The binder, an antibody Fv, covered a patch of loops and neighbouring helices on 6-O-methylguanine-DNA methyltransferase, a DNA repair enzyme, here from Debaryomycetaceae. A loop ran through the middle of the patch, with charged side chains along it and to either side.

Target sequence: MRLTDESKAFHFGVYSIVFQIPYGKVTSYGHIAYLLNKPQNSRQVGSSLKHCSFIISQLNENLDPSNSDWLNVNELPWWRVVSSSGKISPREANGQYIQRDKLLQENVAVSEGHMVDMDEYGWFPEDINY

Starting design: VH: QVQLKQSDAELVKPGASVKISCKASGYNFTMYLLHWVKQKPEQGLDWIGYIIPNSRKAKYNEKFKDKVTLTADKSSSTASMHLNSLTSEDSAVYFCKRDEKGISYWGQGTTLTVSS VL: DILMTQSHKFMSTSVGDRVSITCKASQDVENALAWYQQKPGRSPKVLIYSMSTRHTGVPDRFTGSGSGTDFTLTISNVQSEDLTDYFCQQLFILEDTFGVGTKLELK

Backbone model:
């Protein structure tokens, strides 16, 4: 199925913001939605990240890597996105431990309850260029 | 096998400082936090803090912030807890522990006795 | 901070009885709850983790149950070696907190 132009713009915005999350910091699905001026769409941000390989392949159609709009899915720091409470999303096949390991490699501590301290590690800019 | 081996019991005088060590083996030392816990008889367990071994960044329970400094040495897989200005209230058993998938692995404990 | 409350510091029982030790969290900790046994002079030994999962080698007479804020360790058919201290721990957030413990004593 092909994505609409509106859907493509939303997803590109999500990934552009995620690429800007600093190393060793996290943000929330809801804050990404806020930065996109779509504050009701935090679940769609989550879906965008869940399906990022497929969606990025469609965004990259007819682009070569030298194009400024080309996105490298292998460099997308998806692990830097958690819930507003700091909860790592439940994932099939132990995906929570994969995200925990990636976060700890960036010196972000994760509890056994899969929680990140958003006061210490949170990144919440009021606006952003994307 | 995961093991946390702590340094031997200490007998020290009030006002002194002490270092309690915790040597890890059987796992990747940098991929887990290391927590420290104080246990006094009849008073239960108090969480002191944790250290991230790779960055040496530590977080402290406010109760212990001025008493304790946590360090880690990646090359020896050893975490250490430094206690300063010792008083009789610091007499306790101190544990290091590491959590994995909901399970805590505890060191054997180090008894600190502060006696004049 | 998440407070962990064990309402009974001491409980009396007889060999062969069934006892239930309770632990209450001041907020929802989901299933990030462990139960420990500690004998004098020893480090804590995990009995139950993730609220209800028995650790390897722990006898079937130990069971964990509960939800969110209210947790129970049940010991069926109490043995003499069970007459020691038990405490809970939440692992939901990084700031560990523990119940003060319940000492199980012979009647």
């Amino acid at each position: 199925m092909r994505l609409t132009d509106e859907s493509k713009a939303f997803h590109f915005g999500v990934y552009s913001i995620v690429f800007q999350i600093p190393y060793g910091k996290v943000t929330s699905y809801g804050h990404i939605a806020y930065l996109l001026n779509k504050p009701q769409n935090s679940r769609q941000v989550g879906s965008s990240l869940k399906h990022c390989s497929f969606i990025i392949s469609q965004l990259n159609e007819n682009l070569d890597p030298s194009n400024s709009d080309w996105l490298n899915v292998n460099e997308l720091p998806w692990w830097r996105v958690v819930s507003s409470s700091g909860k790592i999303s439940p994932r099939e096949a132990n995906g929570q431990y994969i995200q925990r390991d990636k976060l700890l490699q960036e010196n972000v501590a994760v509890s056994e309850g899969h929680m990140v301290d958003m006061d210490e590690y949170g990144w919440f800019p009021e606006d952003i260029n994307y | 096998q995961v093991q946390l081996k702590q340094s031997d019991a200490e007998l020290v005088k009030p006002g002194a400082s002490v270092k309690i060590s915790c040597k890890a083996s059987g796992y990747n030392f940098t991929m887990y936090l290391l927590h420290w816990v104080k246990q006094k008889p009849e008073q239960g367990l108090d969480w002191i803090g944790y250290i991230i071994p790779n960055s040496r960044k530590a977080k402290y329970n406010e109760k212990f912030k001025d008493k304790v400094t946590l360090t880690a040495d990646k090359s020896s897989s050893t975490a250490s807890m430094h206690l300063n200005s010792l008083t009789s209230e610091d007499s306790a058993v101190y544990f290091c522990k590491r959590d994995e998938k909901g399970i805590s692995y505890w060191g054997q404990g180090t008894t600190l006795t502060v006696s004049s | 901070d998440i407070l962990m409350t064990q309402s009974h510091k001491f409980m009396s029982t007889s060999v062969g009885d069934r006892v239930s030790i309770t632990c209450k969290a001041s907020q929802d900790v989901e299933n990030a709850l462990a139960w420990y046994q500690q004998k004098p002079g020893r480090s804590p030994k995990v009995l139950i983790y993730s609220m209800s999962t028995r650790h390897t080698g722990v006898p079937d007479r130990f069971t964990g149950s509960g939800s969110g804020t209210d947790f129970t360790l049940t010991i069926s058919n109490v043995q003499s070696e069970d007459l020691t201290d038990y405490f809970c721990q939440q692992l939901f957030i990084l700031e560990d907190t523990f119940g003060v413990g319940t000492k199980l004593e012979l009647k």

All structures were computed, and the effect of each swap was judged from how a model scored the interface, with nothing measured. H: and L: mark the binder's heavy and light chains, each numbered sequentially, and residues without a prefix belong to the target.

At the start, CDR-H3 and CDR-L3 met the loop around Glu112, CDR-H2 covered Asn107 and Ala109, and CDR-H1 reached the helix at Arg100. Salt bridges joined H:Lys57 to Glu120, H:Lys59 to Asp117 and L:Glu30 to Lys87. This design served as the first lead.

## Mutant 1: H:30, H:102, L:32

The swaps were H:Thr30 to Gly, H:Gly102 to Asn and L:Ala32 to Trp. The threonine had grazed Leu104, the glycine backbone had hydrogen-bonded to Glu112, and the alanine had brushed Gly113. Predicted binding was far weaker. H:Asn102 kept the bond and L:Trp32 lay against Glu112, Gly113 and His114, but H:Gly30 touched nothing steadily and H:Met31 lost Arg100 and Asp101. Extra bulk near the loop may have shifted the binder.

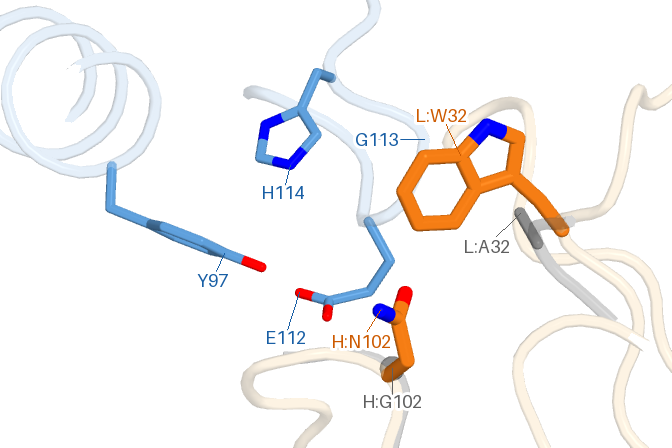
L:Ala32 to Trp and H:Gly102 to Asn near Glu112, Gly113 and His114, with old side chains gray, new ones orange and target residues blue. Here and below, any dashes link polar atoms that lie close in one sampled model; some don't hold up in repeat predictions, and the text doesn't count them.

## Mutant 2: H:99, H:102, L:32

This mutant changed H:Asp99 to Met, H:Gly102 to Tyr and L:Ala32 to Leu. The first two had contacted Glu112, the third only the edge of Gly113. Predicted affinity decreased sharply. The new residues packed against those same partners, but H:Lys101 lost Tyr97. Crowding around Glu112 was again a plausible cause.

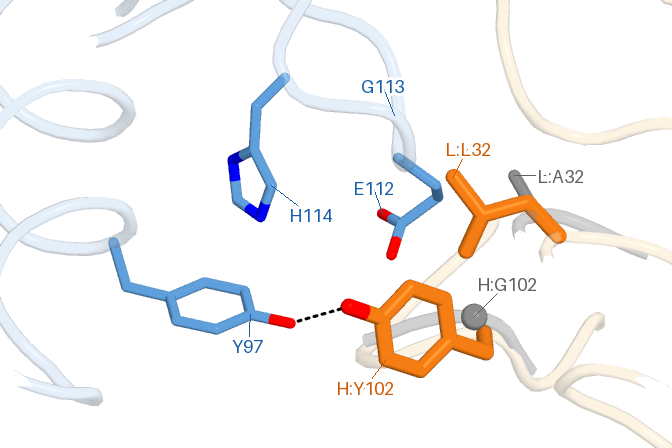
H:Gly102 to Tyr and L:Ala32 to Leu beside Tyr97, Glu112, Gly113 and His114.

## Mutant 3: H:30, L:93

Two residues that had only skimmed Leu104 and Ser111, respectively, were swapped: H:Thr30 to Ile and L:Ile93 to Ser. The pair was predicted to be tolerated, with no gain, and the lead stayed. Both contacts remained marginal, suggesting that these side chains contributed little.

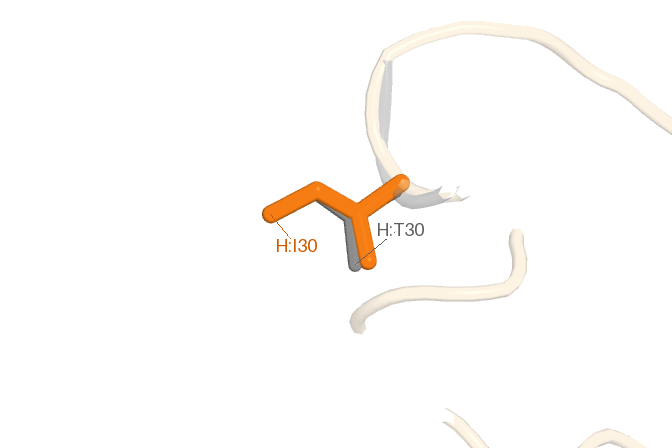
H:Thr30 to Ile, with no target residue near enough to draw.

## Mutant 4: H:50, L:91, L:92

Next came H:Tyr50 to Asn, L:Leu91 to Glu and L:Phe92 to Leu. The tyrosine had covered Ala109, the leucine and phenylalanine had packed against Glu112 and Met115, and their backbones had bonded to Gly113 and Ser111. The predicted effect was strongly negative. The light-chain contacts survived, but H:Asn50 lost Ala109 and H:Asp99 now sat close to the like charge of Glu112. Lost packing and a further acid beside Glu112 could both have contributed.

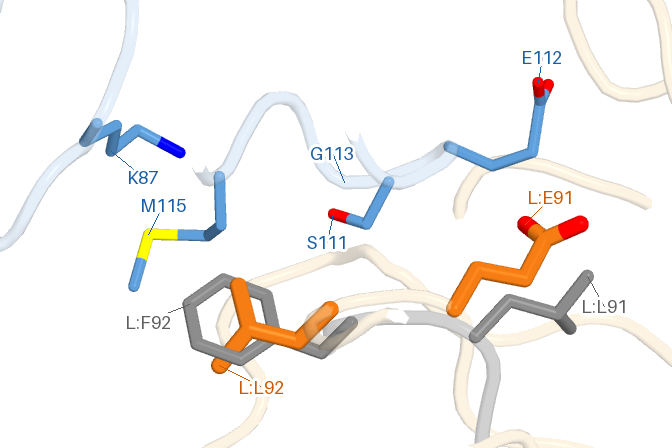
L:Phe92 to Leu and L:Leu91 to Glu near Ser111, Glu112, Gly113 and Met115.

## Mutant 5: H:55, H:57, L:91

The swaps H:Ser55 to Ile, H:Lys57 to Val and L:Leu91 to Arg replaced a contact with Asn107, the salt bridge to Glu120 and packing against Glu112. The mutant was far inferior by the score. No reliable binding position emerged, so new contacts could not be read. Valine could not form the salt bridge, one possible cause among several.

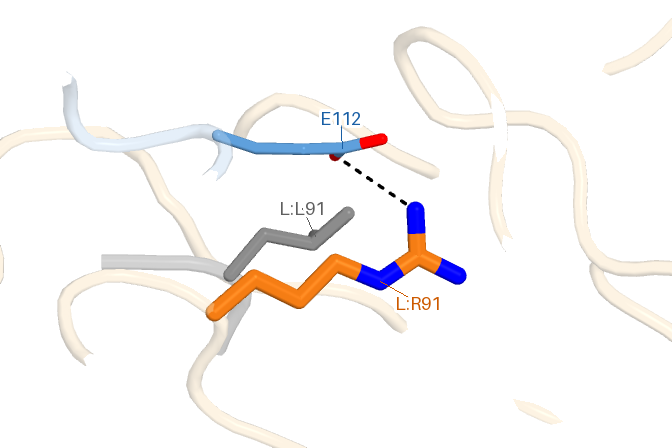
L:Leu91 to Arg beside Glu112.

## Mutant 6: H:32, H:55, L:91

This mutant combined H:Tyr32 to His, H:Ser55 to Gly and L:Leu91 to Phe. The tyrosine had grazed Arg100 and Leu104, the serine had rested on Asn107, and the leucine had contacted Glu112 and Gly113. Predicted affinity was essentially unchanged, and the lead stood. H:His32 brushed only Arg100, H:Gly55 bonded to Asn107 through its backbone, and L:Phe91 preserved the leucine's contacts. CDR-H2 also picked up contacts with Gln105, Ala109 and Tyr121, without net benefit.

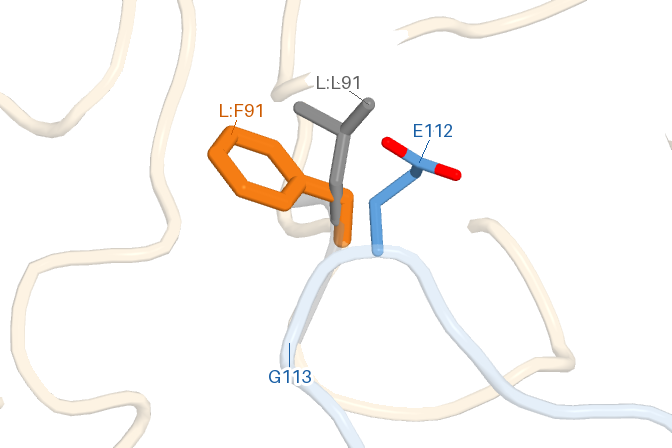
L:Leu91 to Phe beside Glu112 and Gly113.

## Mutant 7: H:34, H:101

The swaps were H:Leu34 to Met, at a position with no steady target contact, and H:Lys101 to Arg. The lysine had lain against Tyr97, its backbone bonded to Glu112. Predicted binding was stronger, and this became the current lead. H:Arg101 kept both contacts and added a hydrogen bond to Asn94. Its flat, far-reaching guanidinium group may have suited this site, although H:Met34, still out of contact, could have helped indirectly.

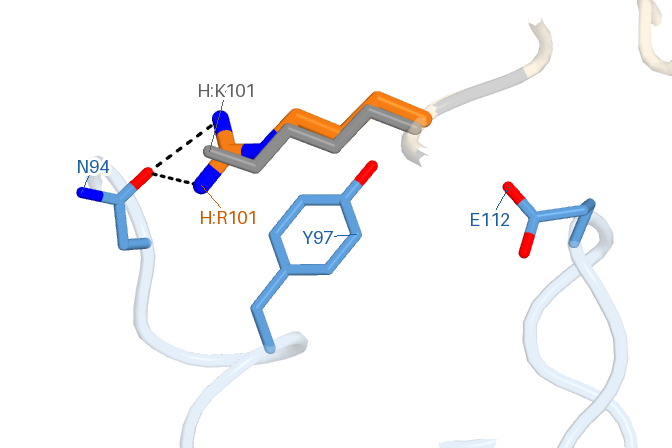
H:Lys101 to Arg with Asn94, Tyr97 and Glu112.

## Mutant 8: H:59, L:92, L:94

Three swaps followed: H:Lys59 to Arg, L:Phe92 to Leu and L:Leu94 to Phe. In the current lead, the lysine had paired with Glu120, the phenylalanine had contacted Ser111 and Met115, and the leucine had spanned Ala109 to Ser111. Predicted affinity decreased. H:Arg59 bridged both Asp117 and Glu120, L:Phe94 kept the leucine's partners, and heavy-chain contacts with Gln105 and Asn107 appeared. However, L:Leu92 lost Met115 and L:Leu91 lost a backbone bond to Glu112, which perhaps outweighed those additions.

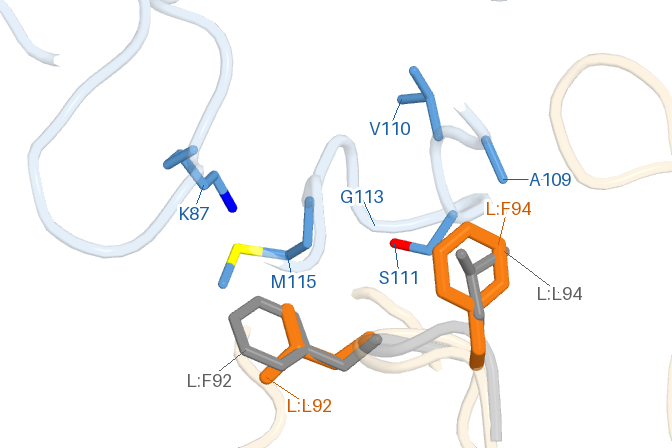
L:Leu94 to Phe and L:Phe92 to Leu along Ala109, Val110, Ser111 and Met115.

## Mutant 9: H:33, H:55, L:91

This mutant carried H:Leu33 to Trp, H:Ser55 to His and L:Leu91 to Tyr, at residues that had packed against Ala109, Asn107 and Glu112, respectively. The combination was predicted to be severely damaging. The model could not place the binder with confidence. Three larger rings at existing contacts may have been more than the interface could hold.

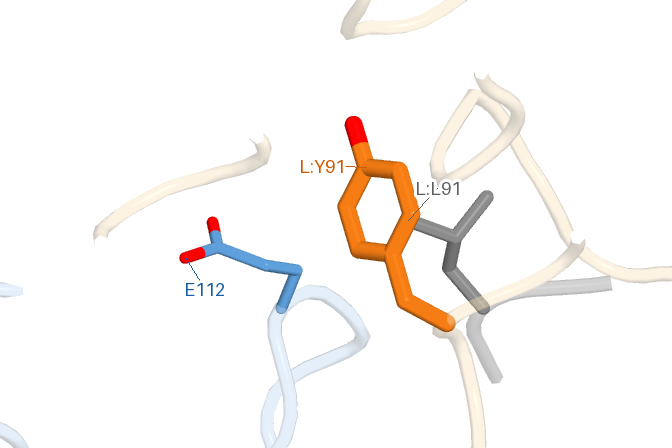
L:Leu91 to Tyr beside Glu112.

## Mutant 10: H:50, L:91, L:94

The swaps were H:Tyr50 to Ile, L:Leu91 to Phe and L:Leu94 to Glu. Together, the old residues had covered the loop from Ala109 to Gly113. Predicted binding was much weaker, and the binder's placement was uncertain. Since L:Phe91 had been tolerated in mutant 6, the likelier causes were the lost tyrosine ring or a new acid near Asp117.

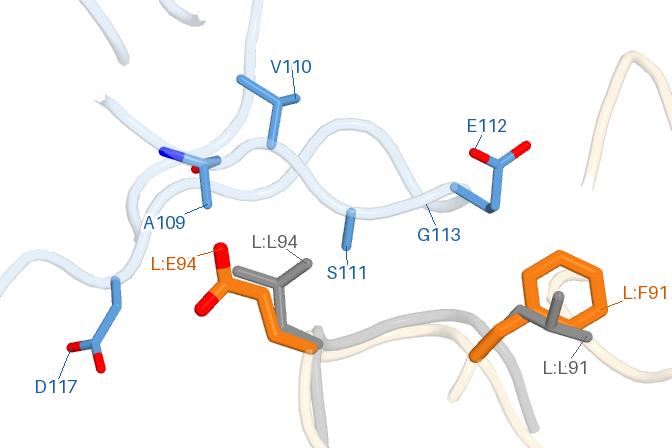
L:Leu94 to Glu and L:Leu91 to Phe, overlaid on the earlier design's pose, near Ala109 to Gly113 and Asp117.

## Mutant 11: L:32, L:51

This mutant paired L:Ala32 to Val with L:Met51 to Ala. The alanine had just reached Gly113, and the methionine had made no lasting contact. The predicted effect was positive, and both swaps entered the current lead. L:Val32 packed against Glu112 and Gly113, while L:Phe92 gained packing and a backbone bond with Gly113. Valine may have filled a small gap without crowding it, though an indirect effect of L:Ala51, still off the target, remained possible.

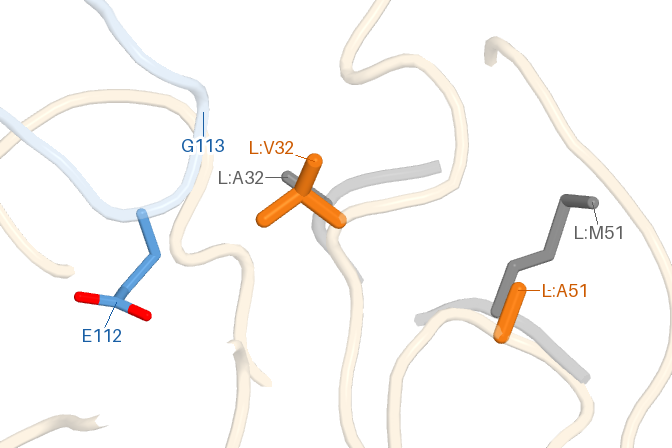
L:Ala32 to Val and L:Met51 to Ala, with Glu112 and Gly113.

## Mutant 12: H:30, H:50, H:101

The swaps were H:Thr30 to Ile, H:Tyr50 to Asn and H:Arg101 to Gln. The threonine had skimmed Leu104, the tyrosine had covered Ala109, and the arginine had contacted Asn94, Tyr97 and Glu112. Predicted affinity decreased steeply. H:Asn50 again lost Ala109, and H:Gln101 kept Tyr97 and Glu112 but missed Asn94. H:Ile30 stayed marginal and had been tolerated before, which pointed to the other two swaps.

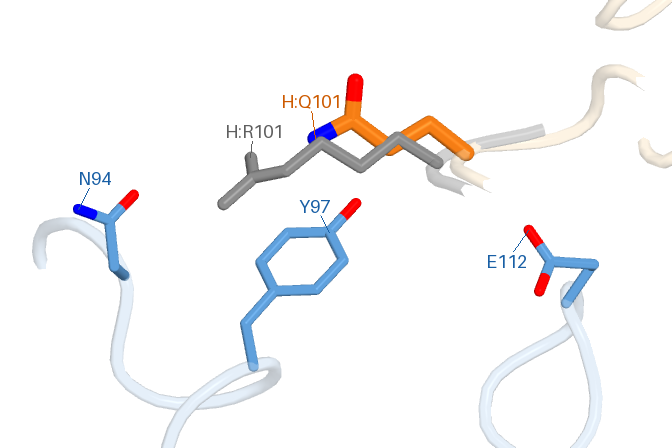
H:Arg101 to Gln with Asn94, Tyr97 and Glu112.

## Mutant 13: H:31, L:94, L:96

This mutant changed H:Met31 to Ser, L:Leu94 to Thr and L:Asp96 to Glu. The methionine had touched Asp101 and bonded to Arg100 through its backbone, the leucine had spanned Ala109 to Ser111, and the aspartate had no steady partner. The set was predicted to be advantageous and became the current lead. H:Ser31 kept only the Arg100 bond, L:Thr94 kept only Ser111, L:Glu96 grazed Glu112, and H:Ile52 gained Ala109. These contacts did not readily explain the gain.

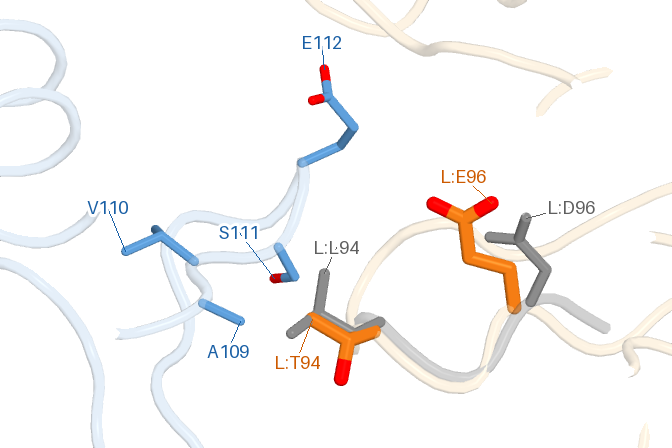
L:Leu94 to Thr and L:Asp96 to Glu near Ala109, Val110, Ser111 and Glu112.

## Mutant 14: H:55, L:93

The swaps were H:Ser55 to Val and L:Ile93 to Ser. The serine had both packed against and hydrogen-bonded to Asn107, while the isoleucine had brushed Ser111 and Met115. The mutant was inferior by the score. H:Val55 kept the packing without the bond, and L:Ser93 grazed only Ser111. As L:Ser93 had been tolerated earlier, the missing bond was the likelier cause.

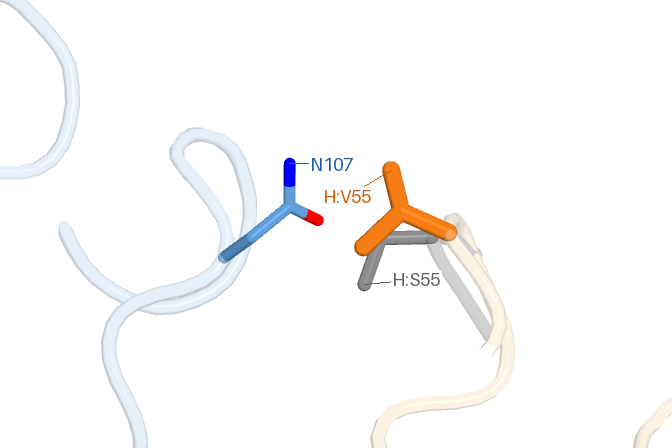
H:Ser55 to Val beside Asn107.

## Mutant 15: H:31, L:92

Next came H:Ser31 to Leu and L:Phe92 to Leu. The old backbones had bonded to Arg100 and Ser111, and the phenylalanine ring had rested on Met115. Predicted binding was weaker. Those contacts persisted, but L:Val32 and the L:Leu91 backbone lost hold of Glu112, while L:Glu95 no longer sat close to Asp117. The same backbone bond had vanished in mutant 8, hinting that the ring helped position CDR-L3.

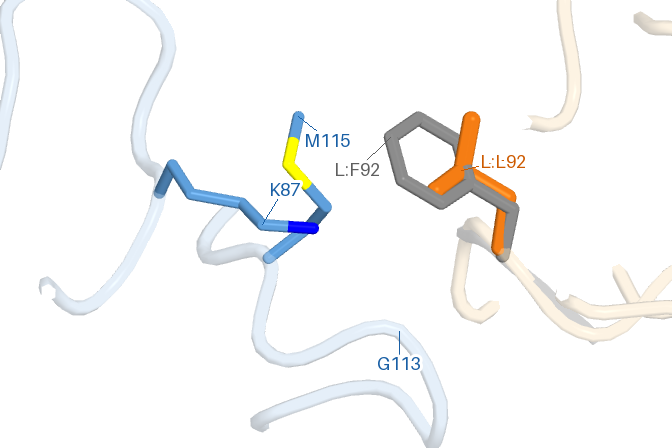
L:Phe92 to Leu near Lys87, Gly113 and Met115.

## Mutant 16: H:55, L:32

This mutant combined H:Ser55 to Gly with L:Val32 to Ala. The serine had bonded to Asn107, and the valine had packed against Glu112 and Gly113. The predicted effect was neutral, so the current lead stayed. H:Gly55 bonded to Asn107 through its backbone, L:Ala32 only brushed Gly113, and L:Glu95 was no longer near Asp117. Either valine mattered less than mutant 11 suggested, or the other changes offset its loss.

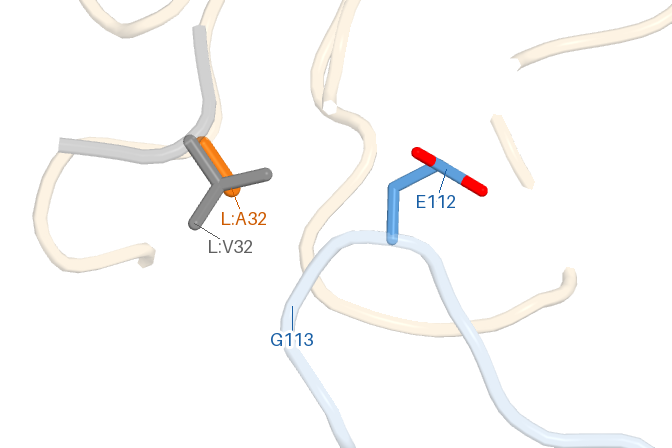
L:Val32 to Ala beside Glu112 and Gly113.

## Mutant 17: H:54, H:99, H:101

The swaps were H:Asn54 to Ser, H:Asp99 to Phe and H:Arg101 to Tyr. The asparagine had grazed Gln105 and Asn107, the aspartate had lain against Glu112 despite their like charges, and the arginine had contacted Tyr97 and Glu112. Predicted affinity decreased greatly. H:Ser54 remained marginal and both rings kept the old partners, so the contacts offered no clear explanation. Added bulk or the lost positive charge may have outweighed relief from repulsion.

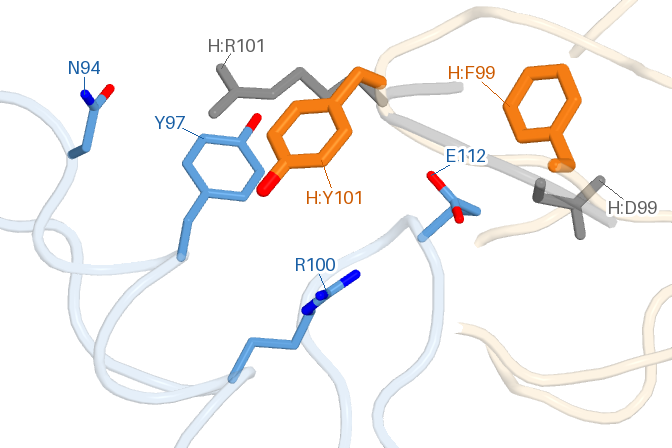
H:Arg101 to Tyr and H:Asp99 to Phe among Asn94, Tyr97, Arg100 and Glu112.

## The design carried forward

Mutant 13 was the best overall, with a confidently modelled interface and far stronger predicted binding than the start. It carried H:Ser31, H:Met34, H:Arg101, L:Val32, L:Ala51, L:Thr94 and L:Glu96.

Final design: VH: QVQLKQSDAELVKPGASVKISCKASGYNFTSYLMHWVKQKPEQGLDWIGYIIPNSRKAKYNEKFKDKVTLTADKSSSTASMHLNSLTSEDSAVYFCKRDERGISYWGQGTTLTVSS VL: DILMTQSHKFMSTSVGDRVSITCKASQDVENVLAWYQQKPGRSPKVLIYSASTRHTGVPDRFTGSGSGTDFTLTISNVQSEDLTDYFCQQLFITEETFGVGTKLELK

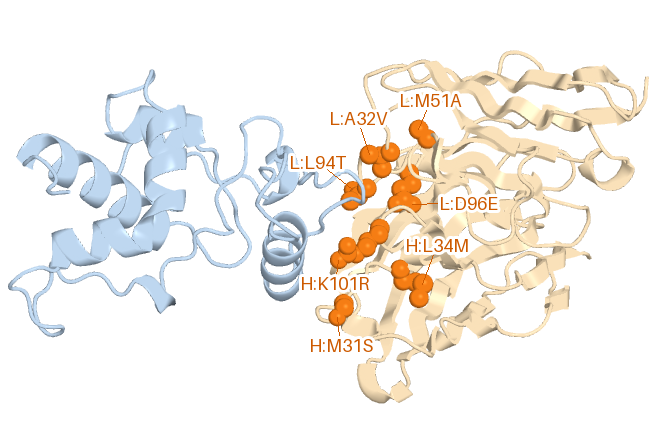
The whole final complex, with the target pale blue, the binder pale orange and side chains that differ from the start as orange spheres.

## What this target wants

Because swaps always came in groups, preferences at single positions remained inferences. The predictions favored gripping Ser111 to Gly113 with backbone hydrogen bonds from H:101, H:102, L:91 and L:92. Around these, they favored glycine at H:102, small valine or alanine at L:32, leucine or phenylalanine at L:91, and phenylalanine at L:92 against Met115. A long, positive side chain suited H:101 beside Tyr97, although arginine's bond to Asn94 was absent from the final model.

Elsewhere, they favored H:Leu33, H:Tyr50 and H:Ile52 over Ala109, and serine or glycine at H:55, where either could bond to Asn107. Compact H:Ser31 and L:Thr94 sufficed against Arg100 and Ser111. The salt bridges persisted, with H:Lys57 and H:Lys59 facing the acidic Glu120 and Asp117, and L:Glu30 facing Lys87.

The predictions disfavored combinations that replaced H:Tyr50 or L:Phe92, enlarged H:55 or H:102, put bulky nonpolar residues at H:99 or L:32, removed the positive charge at H:57 or H:101, or placed charges at L:91 or L:94.